# Side-chain edits in a nanobody designed against an ArsR/SmtB family transcription factor

The surface covered by the binder ran from a strand of the target, through a loop, and onto the helix that followed, presenting nonpolar side chains flanked by charged ones. The target was a metalloregulator ArsR/SmtB family transcription factor from Acidobacteriota, and the binder was a 125-residue nanobody (VHH). All structures and effects on binding described here were computed by a model, and none was measured in a laboratory.

Target sequence: MSDDNFLKEMETFFLALADKTRLRILNLMRESEVCVCFFTEVLGESQPKISRHLAYLRGAGVVSARREGKWMHYKIEMPENFYTAKILQDMLEGLKSKESMRTDYEKLVSVCCAVEIPVTIARAPKPYTLPEPNMSYQLKEEIDTFLLYSIPSGILLRCLNSAKFIYIFLYYFLQTNPMQF

Starting binder sequence: EVQLVESGGGLVQAGGSLRLFCAASGFTLSNYLVAWLRQAPGKRREWVAYIFSSGGSWYADSVRDRFTISRDNAKNTVSLQMNSLKPEDTAIYFCAAADEERFERIRDEKQYDHWGQGTQVTVSS

Here is the predicted structure of the unmutated complex.
Amino acid sequence: MSDDNFLKEMETFFLALADKTRLRILNLMRESEVCVCFFTEVLGESQPKISRHLAYLRGAGVVSARREGKWMHYKIEMPENFYTAKILQDMLEGLKSKESMRTDYEKLVSVCCAVEIPVTIARAPKPYTLPEPNMSYQLKEEIDTFLLYSIPSGILLRCLNSAKFIYIFLYYFLQTNPMQF
Amino acid sequence: EVQLVESGGGLVQAGGSLRLFCAASGFTLSNYLVAWLRQAPGKRREWVAYIFSSGGSWYADSVRDRFTISRDNAKNTVSLQMNSLKPEDTAIYFCAAADEERFERIRDEKQYDHWGQGTQVTVSS
Repeated sequence: MSDDNFLKEMETFFLALADKTRLRILNLMRESEVCVCFFTEVLGESQPKISRHLAYLRGAGVVSARREGKWMHYKIEMPENFYTAKILQDMLEGLKSKESMRTDYEKLVSVCCAVEIPVTIARAPKPYTLPEPNMSYQLKEEIDTFLLYSIPSGILLRCLNSAKFIYIFLYYFLQTNPMQF
Repeated sequence: EVQLVESGGGLVQAGGSLRLFCAASGFTLSNYLVAWLRQAPGKRREWVAYIFSSGGSWYADSVRDRFTISRDNAKNTVSLQMNSLKPEDTAIYFCAAADEERFERIRDEKQYDHWGQGTQVTVSS
């Protein structure tokens, strides 16, 4: 790679990262694809503002987009250049360790698994690989109640990716359709 | 002699687990980026995971929630823990090491100094 091409690649990469909102967006998608609407809910920013940041990151090659019907999903594209890839990985690891970034991520998890899901994200595909929430007896009963309340809406709690949460979903399904068919 | 040697491959039922090991002899992995690649029959070789000398890691989307790469510099090894295996994970798995001081492109096979001969992983349905 020529020195000029390397410097241009580095400049583009650093400019993409030089914004607090874009760093929070990258932190939220560090594990999996995330739909645009979740960024709006977690960060408290308008969807046009979030979309502009995502477009900037996409134009810089730091993220990619995938359309699923009306939904746009974004994920991090790890650079092929070793130096930018290493910097990105170290940055994400450093962000992960900060309290405010953990709060953002916990808010993403909580919005996915809330009893009353905000209308803006009620039908959005949820990130598949969210971390397993700490399951307590009280939380389990709240999930059971939420599932029963949400039957008419058809809401699927995809935040439940552990065996415990899969059991809760299957238990709900069996309770609603046991011997009726 | 300078070698990378893979081990831990075999036959496993879908949903099962395997742990692959990549052991270096004749040189020290501590300054190397180590990658796992795989090649299924009739397909191109694909990148699975890699781990920087610093411990940071990357995973292909198809394995991110199921595979874990880790390094043990004291044993001069890198391992790939593979959980929830699927028939589509069936492949020959290769480990490769690149010297981070001379390495520019992570997904460029020509820049990897050392390669293992591969270990077969077969996942039955």

Residues were numbered sequentially along each chain, without an antibody numbering scheme. In the starting model, CDR2 lay against the target's helix and loop, CDR3 ran along the loop, and CDR1 touched the start of the helix. Each candidate carried one binder edit and was compared with the incumbent, the best design up to that point.

## 1. I106N

I106N was predicted to be damaging and was not kept. In CDR3, I106 had rested against target F82 while its backbone hydrogen-bonded to that of target E80. The asparagine candidate could not be placed confidently on the target. A polar amide was probably a poor substitute for a hydrocarbon beside the aromatic ring.

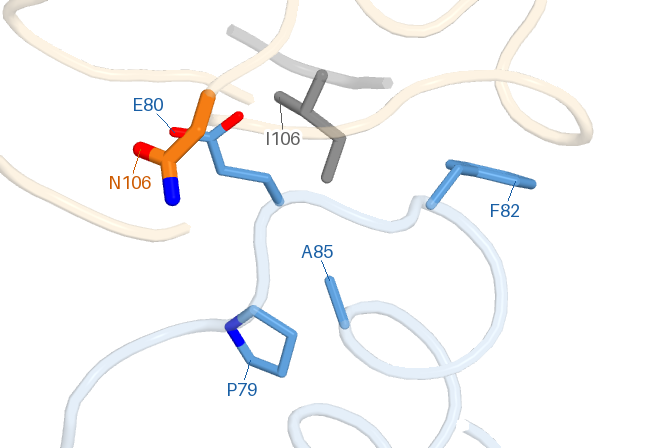
I106N overlaid on the incumbent's pose, with the old side chain in gray, the new one in orange, and target P79, E80, F82 and A85 in blue. Dashes in these pictures mark polar contacts in a single prediction; the discussion ignores those that don't recur across predictions.

## 2. S54Y

With S54Y, predicted affinity decreased, and the incumbent stood. This CDR2 serine had only grazed target K86 and D90, and no reliable pose emerged for the tyrosine candidate. The rim of the interface may have lacked room for a large ring here.

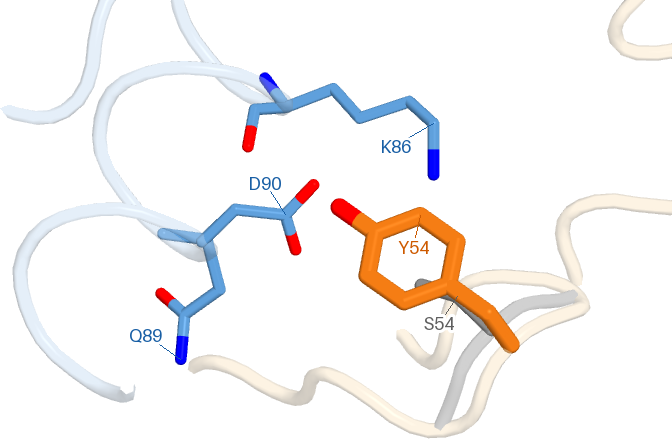
S54Y overlaid on the incumbent's pose, beside target K86, Q89 and D90.

## 3. S57T

S57T gave a predicted gain and was carried forward. Before and after the edit, the backbone of this CDR2 residue hydrogen-bonded to target Q89, so the contacts did not explain the difference. The β-branched threonine might have steadied the local backbone in an extended conformation.

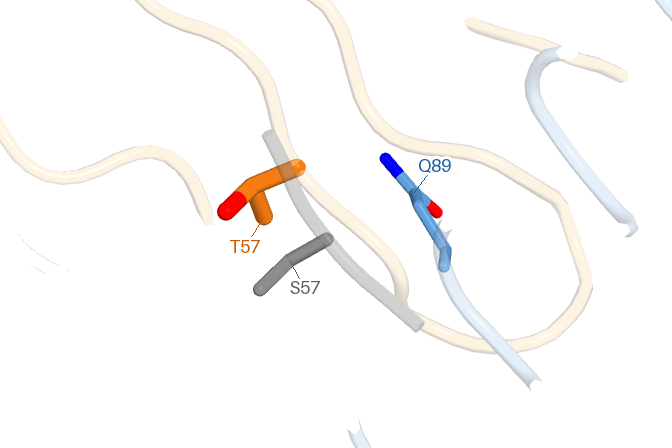
S57T shown with target Q89.

## 4. G56L

G56L was expected to reduce affinity sharply and was discarded. G56, in CDR2, had made only glancing contact with target Q89, and the leucine candidate had no dependable placement. Glycine fits tight spaces and adopts backbone angles that other residues resist, so crowding or strain could have been responsible.

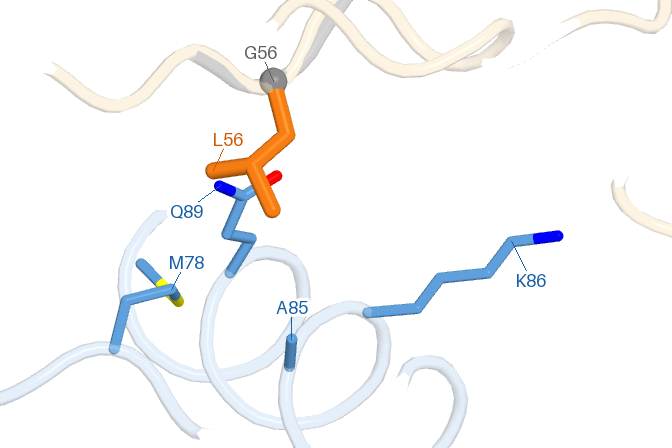
G56L overlaid on the incumbent's pose, near target M78, A85, K86 and Q89.

## 5. F52L

The F52L candidate was less likely to bind, by the model, so phenylalanine stayed. From CDR2, F52 had lain across target F82, A85, K86 and Q89 on the helix. With leucine, the arrangement of the complex was uncertain. Since both residues are hydrophobic, the result suggested that the broad, flat shape of the ring mattered.

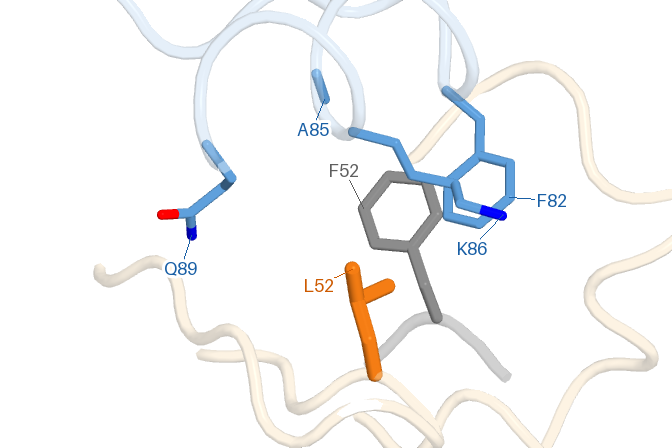
F52L shown with target F82, A85, K86 and Q89.

## 6. I106Y

A large predicted loss followed I106Y, leaving the incumbent unchanged. Isoleucine had contacted target F82 and shared a backbone hydrogen bond with target E80, whereas the tyrosine candidate yielded no trustworthy pose. A rigid, hydroxyl-bearing ring may have fitted badly where the two backbones met.

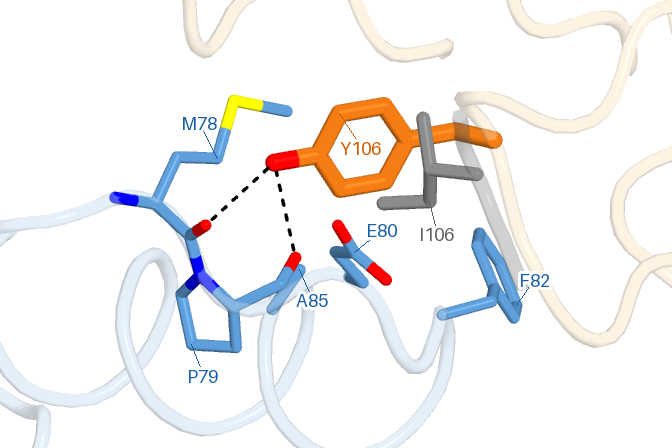
I106Y amid target M78, P79, E80, F82 and A85.

## 7. I106V

Predicted affinity increased with I106V, making S57T+I106V the incumbent. Valine preserved the backbone hydrogen bond to target E80 and the contact with target F82, and it also packed against target M78 and E80. Removing one carbon while remaining nonpolar perhaps let CDR3 settle more comfortably onto the target loop.

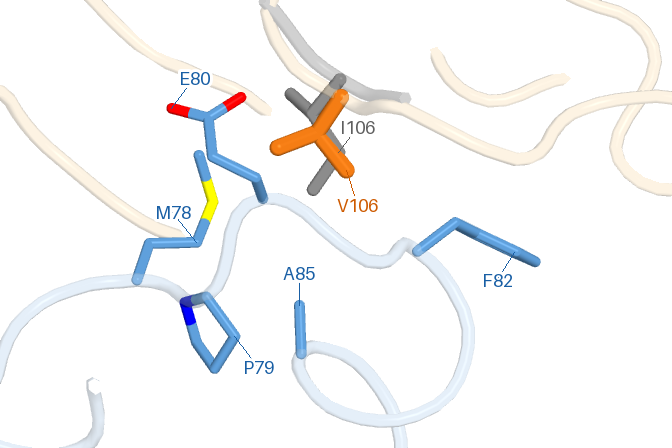
I106V amid target M78, P79, E80, F82 and A85.

## 8. W58S

W58S was predicted to be severely damaging and was rejected. In the incumbent, this CDR2 tryptophan touched target I76, E77, M78, P79, L88 and Q89, bridging strand, loop and helix. The model could not position the serine candidate reliably. A small polar side chain presumably left much of that surface uncovered.

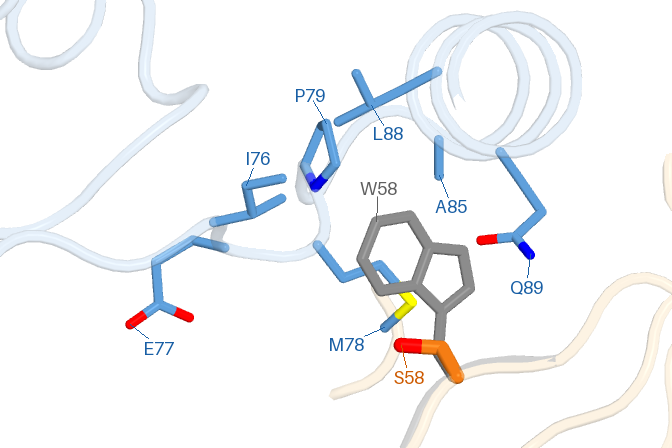
W58S overlaid on the incumbent's pose, with target I76, E77, M78, P79, A85, L88 and Q89.

## 9. R107T

By the model, R107T made the nanobody far less likely to bind, and arginine was retained. R107 of CDR3 had formed a salt bridge with target E80, hydrogen-bonded to the backbone of target M78, and lain against both residues. No convincing pose was found with threonine, which is short and neutral and probably could supply neither the reach nor the charge.

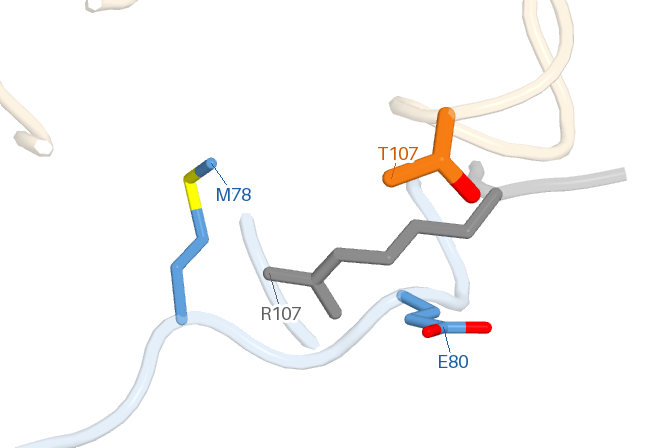
R107T beside target M78 and E80.

## 10. R105K

R105K brought a predicted loss and was set aside. The CDR3 arginine had touched target M1 and E80 and formed a salt bridge with target E9, but lysine kept only the E80 contact. Elsewhere, packing was lost between binder L33 and target F82, and between binder R107 and target E80. Positive charge alone seemed insufficient, perhaps because the longer, forked arginine reached target E9 more readily.

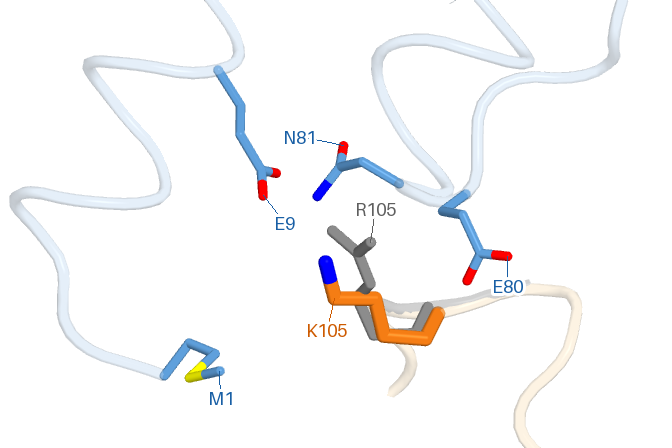
R105K shown with target M1, E9, E80 and N81.

## 11. L33V

L33V was expected to enhance affinity, and the incumbent became L33V+S57T+I106V. Both leucine and valine at this CDR1 position touched target F82. Binder E100 lost a salt bridge to target K86, and binder V106 no longer packed against target E80. These contact changes did not account for the predicted gain.

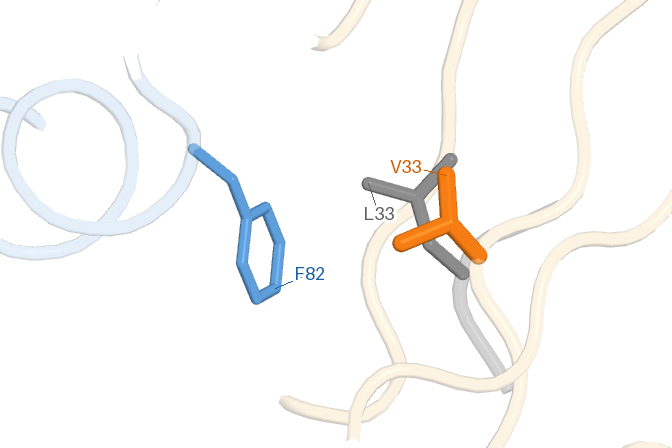
L33V beside target F82.

## 12. V106M

V106M was predicted to be advantageous, so methionine replaced valine in the incumbent. It kept the contacts with target M78 and F82 and the backbone pairing with target E80, while adding packing against target E80 and A85 and further hydrogen bonding to E80. Binder W58 also gained a hydrogen bond to the backbone of target A85, and binder framework residue D65 met target T129. The flexible, unbranched side chain plausibly filled the space between loop and helix better than valine.

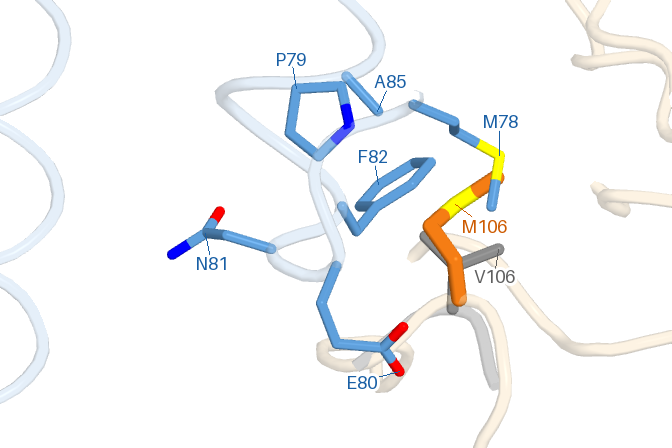
V106M amid target M78, P79, E80, N81, F82 and A85.

## 13. M106N

Predicted affinity decreased steeply with M106N, and methionine remained. M106 had nestled among target M78, E80, F82 and A85, whereas the asparagine candidate had no well-defined pose. Together with the earlier I106N, this implied that the largely nonpolar site disfavored a short polar side chain.

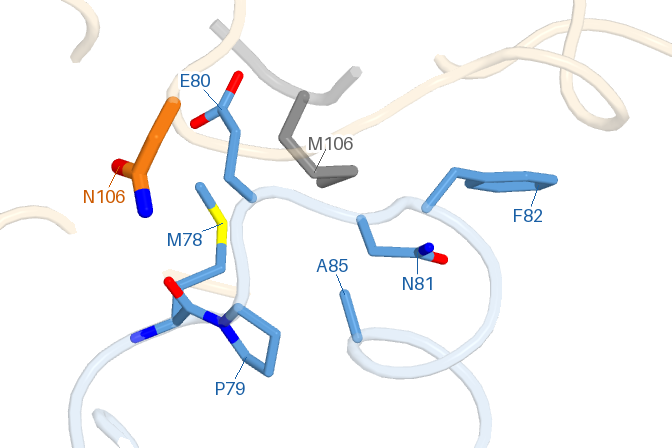
M106N overlaid on the incumbent's pose, with target M78, P79, E80, N81, F82 and A85.

## 14. R107Y

R107Y was expected to reduce affinity and was not adopted. Tyrosine still lay against target M78 and E80, but the salt bridge and backbone hydrogen bond to E80 disappeared. New packing of binder W47 against target M78 and a salt bridge from binder R105 to target E80 apparently did not compensate. As with R107T, the result pointed to the value of arginine's charge and hydrogen bonding.

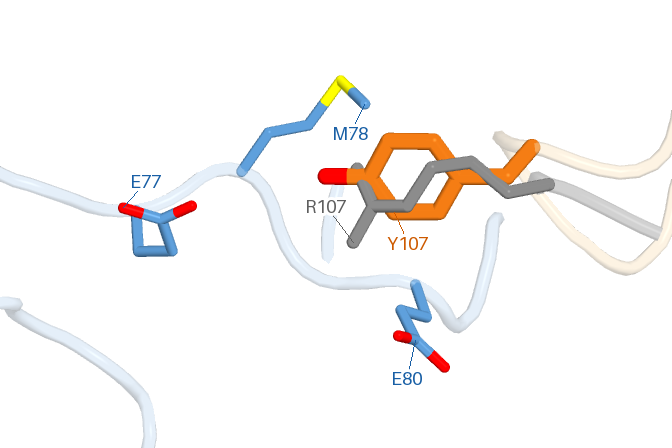
R107Y beside target M78 and E80.

## 15. T57Y

T57Y was predicted to be tolerated, with no clear change, so the incumbent kept threonine. By this stage T57 only brushed target Q89. Tyrosine hydrogen-bonded to target E93, and binder W47 came against target M78. The new hydrogen bond may have added little because water competes for polar groups at the edge of an interface.

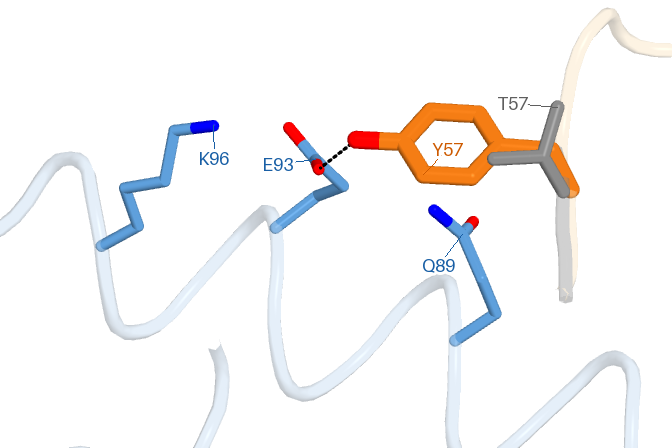
T57Y shown with target Q89, E93 and K96.

## 16. F103L

F103L left predicted affinity about the same and was not carried forward. Leucine at this CDR3 position touched target F82, as phenylalanine had, and binder E100 regained its salt bridge with target K86. In contrast to binder position 52, an aliphatic side chain appeared sufficient here.

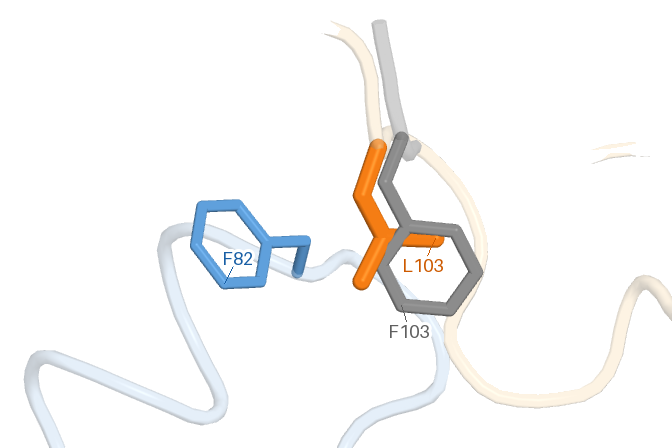
F103L beside target F82.

## 17. M106Y

M106Y produced a large predicted loss, and the incumbent was retained. Tyrosine touched target M78 and E80 but gave up the contacts with target F82 and A85 and the hydrogen bonds to E80. Neighboring binder R107 lost its packing against target M78 and its backbone hydrogen bond to target E80. Contacts gained by binder W47, F52 and E100, with target M78, Q89 and K86 respectively, did not offset this. The bulky ring probably disturbed the seating of CDR3, consistent with I106Y.

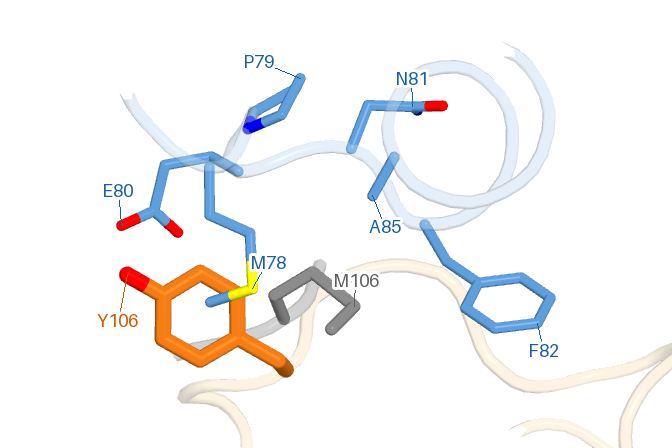
M106Y amid target M78, P79, E80, N81, F82 and A85.

## The final design and the target's preferences

The best design overall was L33V+S57T+I106M, which by the model was far more likely to bind than the starting design. Its interface was predicted with confidence.

Final binder sequence: EVQLVESGGGLVQAGGSLRLFCAASGFTLSNYVVAWLRQAPGKRREWVAYIFSSGGTWYADSVRDRFTISRDNAKNTVSLQMNSLKPEDTAIYFCAAADEERFERMRDEKQYDHWGQGTQVTVSS

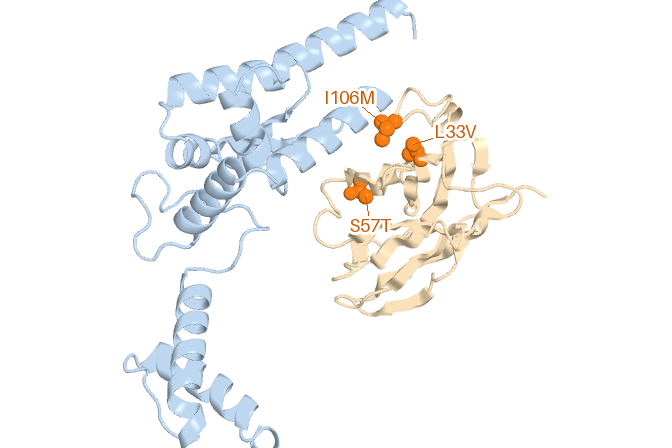
The whole final complex, with the target in pale blue, the binder in pale orange, and side chains that differ from the start as orange spheres.

The predictions favored a binder that covered target M78, F82 and A85 with well-fitted nonpolar side chains. In CDR2 this meant large aromatics, with F52 on the helix and W58 spanning strand, loop and helix. At binder position 106 it meant a nonpolar, non-aromatic residue, with methionine ahead of valine and valine ahead of isoleucine. Around target F82, valine was preferred to leucine at binder position 33, while phenylalanine and leucine served about equally at 103.

Polar contacts framed this core. Binder E104 and M106 paired backbone to backbone with target F82 and E80, respectively, and binder D61 formed a salt bridge with target K75, although E104 and D61 were never varied. Arginine was favored at binder positions 105 and 107, facing target E9 and E80. Binder position 57 was more permissive, preferring threonine to serine but also accepting tyrosine.

The predictions argued against shrinking binder F52 or W58, adding bulk at S54 or G56, placing asparagine or tyrosine at 106, and replacing either of those arginines, even with lysine in the case of R105.